# Fitting a minibinder to a DUF1794 domain-containing protein

The surface this binder covers spans helices, strands and loops, mixing hydrophobic patches with charged and polar side chains. It belongs to a DUF1794 domain-containing protein from unclassified Nitrospira.

Target sequence: MAREQSLPQPEIRTAGTRGTWPYVLLLVLAGSLCGFWPGQALAEHPSQLPLPFDLIKTLVGTWQGNKQTLNGQETITVEYALTARGTAVVERIFPDTPKEMVSIYTQDGHEMVMTHYCLLGNQPRMKTSSPVTGNFIPLSYIDGTGMRSVQDKHMHKLTLTIIDNRHINHEWTVFENGRELATHTFAFARR

Starting binder, 64 residues with two helices: MSEDDLIEDEKGYSKKDRIFYAMNDELNALDKLYKKYGKKAGISDEAFNKVIQKLRIENARVLR

A model of the two together, with the target as the first chain:
């Protein structure tokens, strides 16, 4: 029984606590959906496309997805956190496990640079390629460390797609010998 | 930059960092509330998720 969903009144007794803010935020959202938002949002040239680094900052938090394996699905956890006083975002895949990988995103003008610390033992660095739309962030290899040359196996591309508040995709492309070897797509939901 | 922007807490978080995290926490709380009650309130998943993402983008711009 979804009794919690049928009880809209827990905030009455919680005046001055976090419990009252959810109703305030819902009222603000309802106003936004009805076009109630202050006129600045409708007429602003700040409605221009967000920078790729702004988009990455929206991911702060914990995400969960699945990878198909021979034995069924394996759960993948991804965490995003700010570091360096908000000037970098750290992505941890399989955090706090021996399989942990780290990617660090930083702003570079209107572009974004990412360094991936890979289970392959190398560190490809990528930069946003082609125009970033409001939800589509393609990143492509520019250089790296931990390889004898770019011919060594390495992650060469990442495309991040931010579908909405709760859903994102990772599309990782691996290169070896100057050629695309494989592309792997992972879907995540905000936890 | 205002004087408030120069004030850091004991862990080195600026005012902008604290505002970002405070707002992010409230947006996450709203997301959880929507999961419990949102369909009863008549707000579609698509509409809710798009609006919340726009708010997250605006919150991210605070850290510029």
């Amino acid at each position: 029984m979804a009794r919690e969903q049928s009880l809209p009144q827990p905030e009455i007794r919680t005046a001055g606590t976090r419990g009252t803010w959810p109703y305030v935020l819902l009222l603000v959202l309802a106003g936004s959906l009805c076009g109630f938002w202050p006129g600045q949002a409708l007429a602003e040239h700040p409605s221009q496309l967000p920078l790729p680094f702004d988009l990455i900052k929206t991911l702060v938090g914990t995400w969960q997805g699945n990878k198909q394996t021979l034995n069924g699905q394996e759960t993948i956890t991804v965490e995003y956190a700010l570091t360096a006083r908000g000037t970098a975002v750290v992505e941890r895949i399989f955090p706090d496990t021996p399989k942990e990988m780290v990617s660090i995103y930083t702003q570079d003008g209107h572009e974004m640079v990412m360094t991936h610390y890979c289970l392959l033992g190398n560190q490809p660095r990528m930069k946003t390629s082609s125009p970033v739309t409001g939800n589509f962030i393609p990143l492509s290899y520019i250089d790296g460390t931990g390889m004898r040359s770019v011919q060594d196996k390495h992650m060469h591309k990442l495309t991040l797609t931010i579908i909405d508040n709760r859903h994102i995709n990772h599309e990782w492309t691996v290169f070896e010998n100057g050629r695309e070897l494989a592309t792997h797509t992972f879907a995540f939901a905000r936890r | 930059m205002s004087e408030d922007d120069l004030i850091e807490d004991e862990k080195g978080y600026s005012k902008k960092d604290r505002i970002f995290y405070a707002m992010n926490d409230e947006l996450n709380a709203l997301d959880k509330l929507y999961k419990k009650y949102g369909k009863k309130a008549g707000i579609s998943d698509e509409a809710f998720n798009k609006v919340i993402q726009k708010l997250r983008i605006e919150n991210a711009r605070v850290l510029r």

Nothing here is measured: all structures and effects on binding are computed. Each round applies mutations to the best design so far and ranks the variant against it.

## Round 1: Q53->E

Does the Q53->E variant bind more tightly than the starting design? No, predicted binding is essentially unchanged.

On binder helix 2, glutamate still lies against the target's D164 and N165, but trades a hydrogen bond to T58 for one to the N165 backbone. The pose shifts, with gains and losses elsewhere that may cancel. Q53 stays.

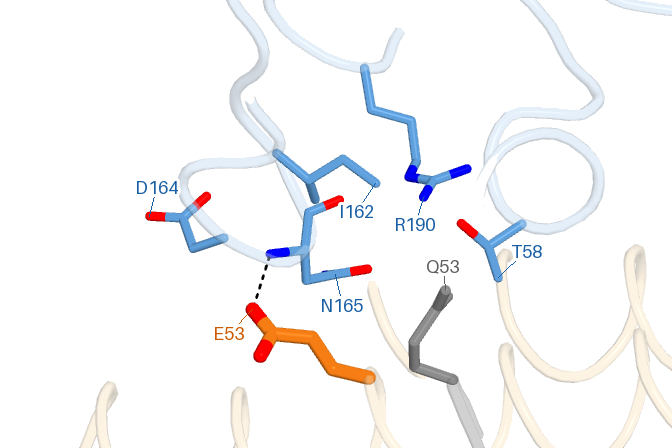
Q53->E near target T58, D164 and N165, with the old side chain gray, the new one orange and target residues blue. These views use one predicted model apiece and draw its polar contacts as dashes; only those that persist from model to model count as bonds in the text.

## Round 2: L30->I

How does L30->I look for binding? Unremarkable, with no predicted change.

On binder helix 1, leucine touches target L25, whereas isoleucine meets target W21. Exchanging one hydrophobic contact for another appears an even trade, and L30 remains.

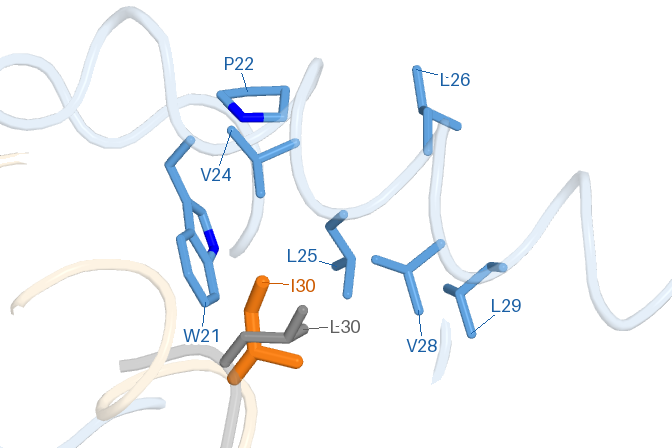
L30->I near target W21 and L25.

## Round 3: D17->M

True or false: D17->M would outperform the best design so far. True, and by a large predicted margin.

Both side chains rest against target R85 from binder helix 1, so the contacts alone do not explain the gain. A longer, more flexible side chain may fit better along the arginine. M17 is carried forward.

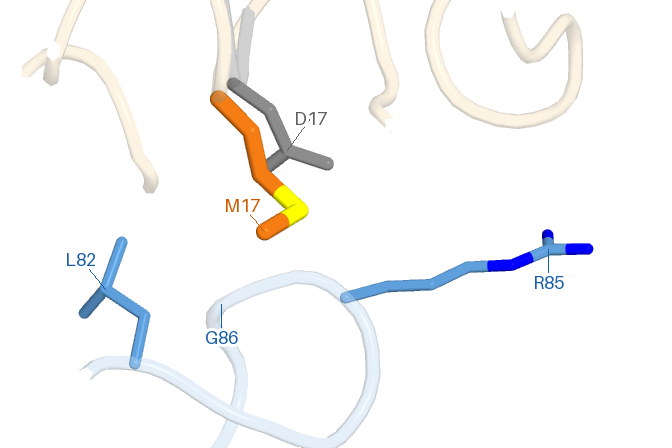
D17->M near target L82, R85 and G86.

## Round 4: Y34->H

Should Y34->H be considered a gain-of-binding variant? Yes, it is predicted to gain binding.

Tyrosine on binder helix 1 leans on target R166. In a shifted pose, the smaller histidine touches target Y23 and hydrogen-bonds to it. Binder M23, Y37 and A41 gain contacts with target W37, Y23 and T20, respectively, while contacts with target L25 and L29 are lost. The benefit may come from this whole rearrangement. H34 is kept.

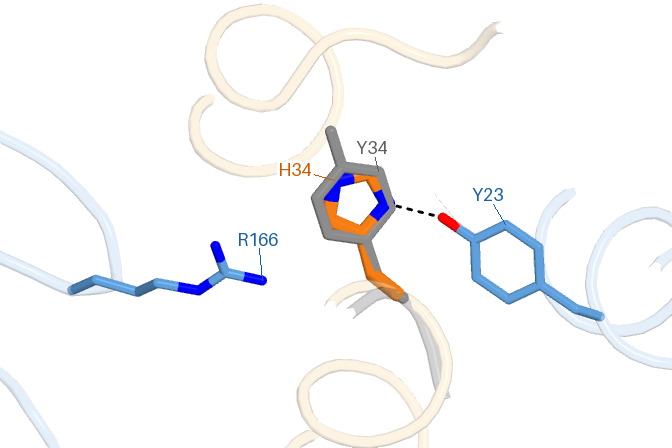
Y34->H near target Y23 and R166, with the old binder laid onto the new pose.

## Round 5: F20->L/K54->F

Is the F20->L/K54->F version a better binder than the best design so far? No, it is expected to be poorer.

On binder helix 1, F20 touches target V60 and L82; leucine keeps L82 but exchanges V60 for K57. Position 54, on helix 2, has no stable target contact with either side chain. The pose shifts, and binder D45 loses its salt bridge to target R166. Neither mutation can be blamed alone, and both are dropped.

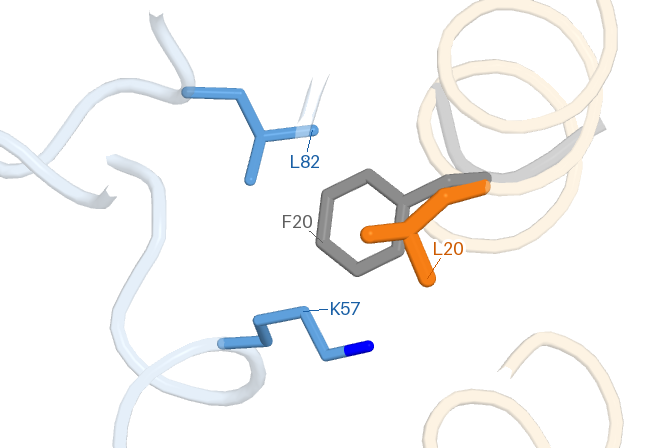
F20->L near target K57 and L82, with the old binder laid onto the new pose.

## Round 6: L55->F

Does the L55->F variant hold the target more tightly? No, modelled binding is about the same.

Leucine on binder helix 2 sits against target C34 and W37, while phenylalanine only grazes G31 and W37. The extra hydrophobic bulk seems to find no snug fit, and L55 stays.

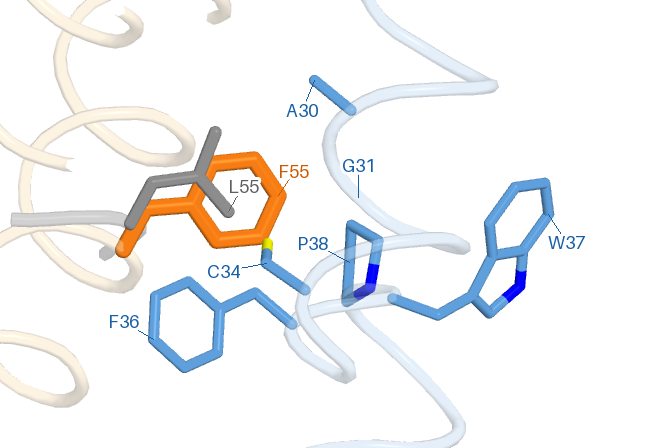
L55->F near target G31, C34 and W37.

## Round 7: K54->A/E58->A

How does K54->A/E58->A look for binding? Poor; predicted binding deteriorates.

Both mutations shorten side chains on binder helix 2. Position 54 has no lasting partner before or after, but position 58 gives up contacts with target W37 and L42. Binder M23 and L55 also lose touch with W37. Uncovering that tryptophan may be the cost, though the mutations are not tested separately. Neither is kept.

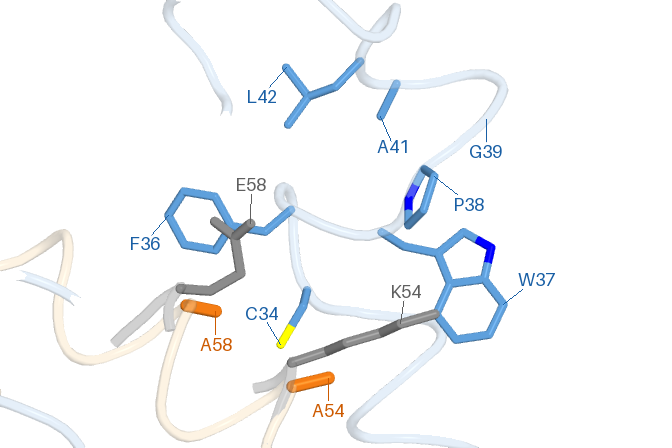
K54->A/E58->A near target F36, W37 and L42.

## Round 8: R64->F

True or false: R64->F would outperform the best design so far. False, it is predicted to underperform.

The binder's last residue, R64, lies against target L51 and forms a salt bridge with D54. Phenylalanine loses both and merely brushes target K57. A neutral ring cannot replace the charge pairing, which plausibly explains the decline. R64 stays.

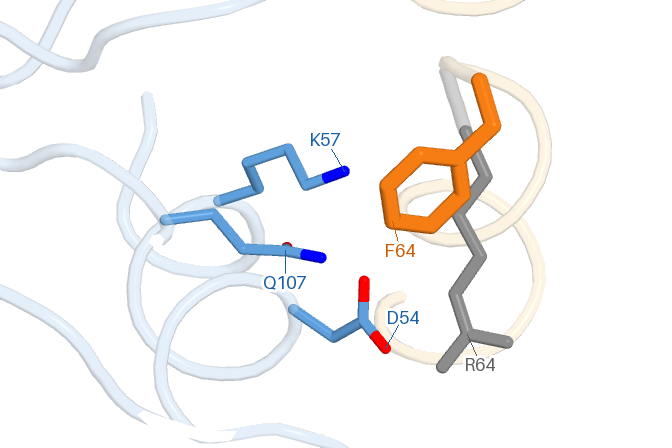
R64->F near target D54 and K57, with the old binder laid onto the new pose.

## Round 9: D45->E

Does D45->E count as a gain-of-binding variant? No, its computed effect is neutral.

Either acid on binder helix 2 forms a salt bridge with target R166, so the added length seems to offer little. Binder H34 also switches its hydrogen bond from target Y23 to R166. D45 remains.

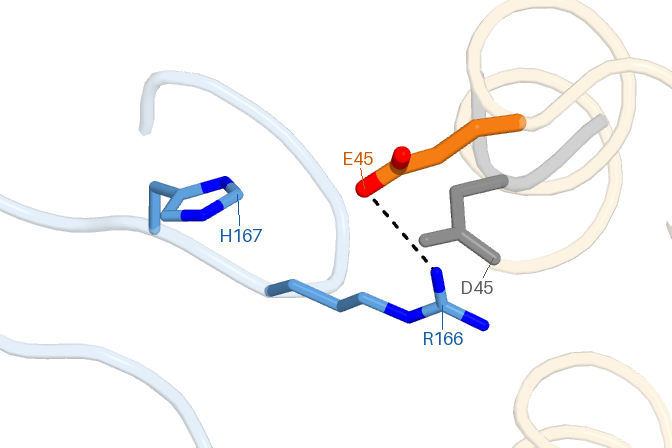
D45->E near target R166 and H167.

## Round 10: L30->F

Is the L30->F version the better binder? No, it is predicted to be on par with the best design so far.

In the current pose, binder L30 touches target L26 and L27; phenylalanine touches L26 and A30. Together with round 2, this suggests that the position tolerates several hydrophobic shapes. Leucine stays.

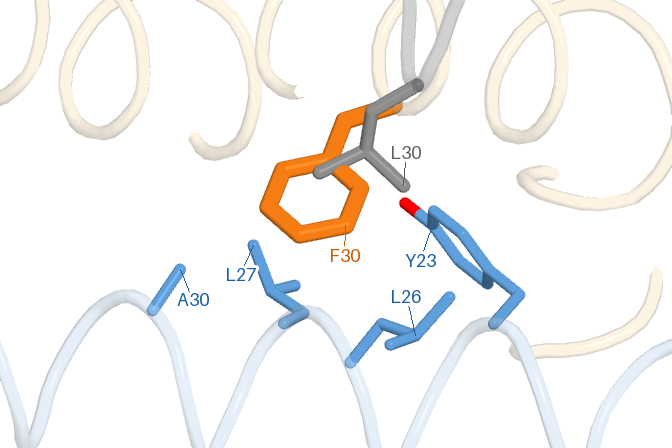
L30->F near target L26, L27 and A30.

## Round 11: E8->L/Q53->V

Does the E8->L/Q53->V variant bind more tightly than the best design so far? Yes, it is predicted to bind more tightly.

Binder loop position 8 only skims target R85, before and after. On helix 2, valine keeps the contact with target N165 but cannot hydrogen-bond to T58. Elsewhere, binder M1 and L6 settle against target R85 and binder M17 reaches target L82, although binder D45 loses its salt bridge. Added hydrophobic contact may outweigh the polar losses, but neither mutation earns the credit alone. Both are carried forward.

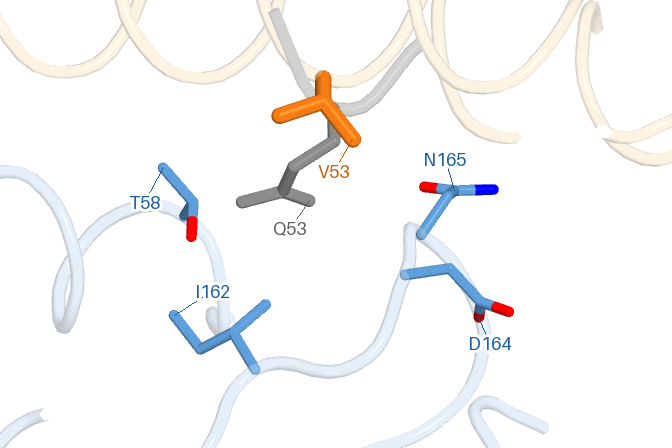
Q53->V near target T58, D164 and N165.

## Round 12: L6->E/K54->Y

How does L6->E/K54->Y look for binding? Poor; modelled binding weakens.

Binder L6, in a loop, rests on target R85, which glutamate hardly reaches despite its opposite charge. Binder K54 by now lies against target C34 and F36, while tyrosine finds no consistent partner. Lost packing at either site could be responsible, and the pair is discarded.

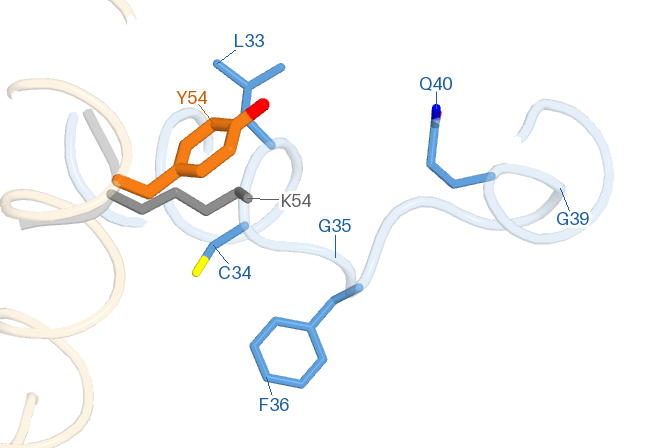
K54->Y near target C34 and F36.

## Round 13: M17->E

True or false: M17->E would outperform the best design so far. False, the two are expected to tie.

As the pose shifts, glutamate loses methionine's contact with target L82, keeps R85, and touches G86, hydrogen-bonding to its backbone. Since an acid is tolerated here, the predicted gain in round 3 may owe more to length than to removing a charge. M17 stays.

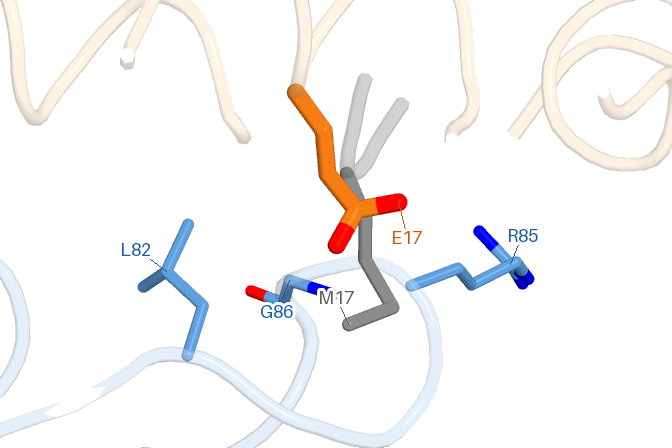
M17->E near target L82, R85 and G86.

## Round 14: D31->H

Should D31->H be considered a gain-of-binding variant? No, it is predicted to lose binding.

Aspartate on binder helix 1 hydrogen-bonds to target N165 and forms a salt bridge with R166. Histidine keeps the hydrogen bond but only rests against R166, and binder K35 loses contact with that arginine. The negative charge probably matters, and D31 is retained.

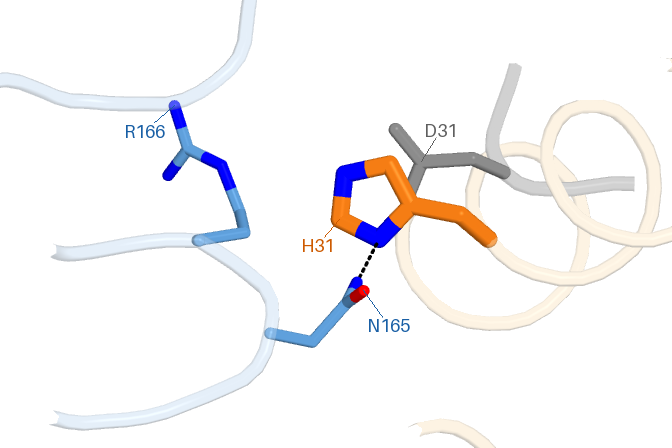
D31->H near target N165 and R166.

## Round 15: R61->K

Is the R61->K version a better binder than the best design so far? No, the predictions put them on par.

Arginine on binder helix 2 hydrogen-bonds to the backbone of target Q48. The shorter lysine makes only glancing contact with Q48 and D54, suggesting that this bond contributes little. R61 remains.

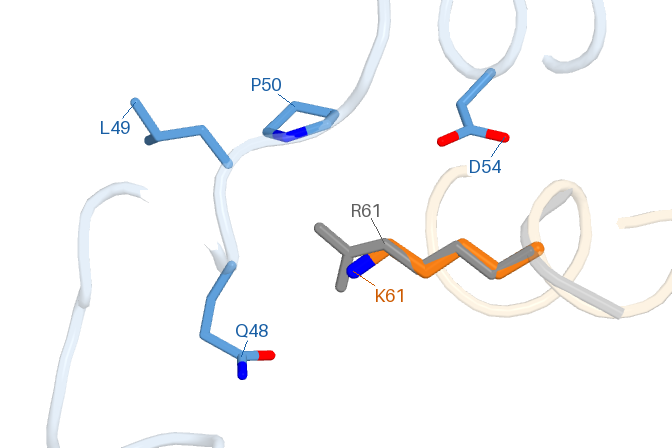
R61->K near target Q48 and D54.

## The best design and what the target wants

The top-ranked design carries E8->L/D17->M/Y34->H/Q53->V. It is predicted to bind far better than the start, and its interface is modelled with confidence.

Final sequence: MSEDDLILDEKGYSKKMRIFYAMNDELNALDKLHKKYGKKAGISDEAFNKVIVKLRIENARVLR

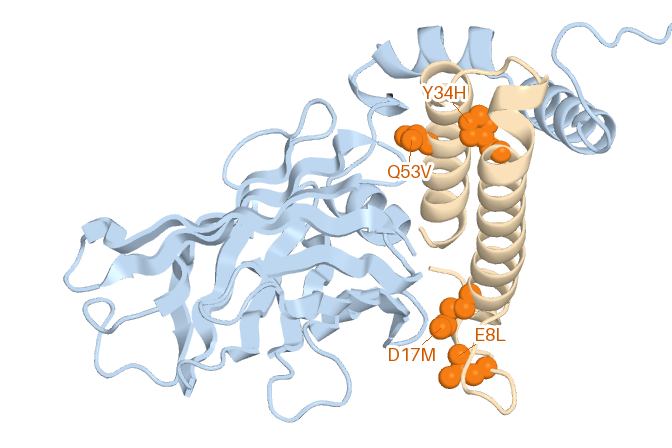
The whole final complex, with the target pale blue, the binder pale orange and side chains that differ from the start as orange spheres.

Near target L82 and R85, the predictions favor a long side chain at binder position 17, either methionine or glutamate. They prefer histidine to tyrosine at binder position 34, facing target Y23. They also favor two charge pairs: binder D31 with target R166, and binder R64 with target D54.

Binder L8 and V53 are favored as a pair, and the case for keeping L6, F20, K54 and E58 likewise rests on paired mutations. Position 30 accepts each hydrophobic side chain tried, while the conservative changes at 45, 55 and 61 bring no predicted benefit.

The predictions argue against a short aspartate at binder position 17, against replacing the charges at 31 or 64 with rings, and against trimming both 54 and 58 to alanine.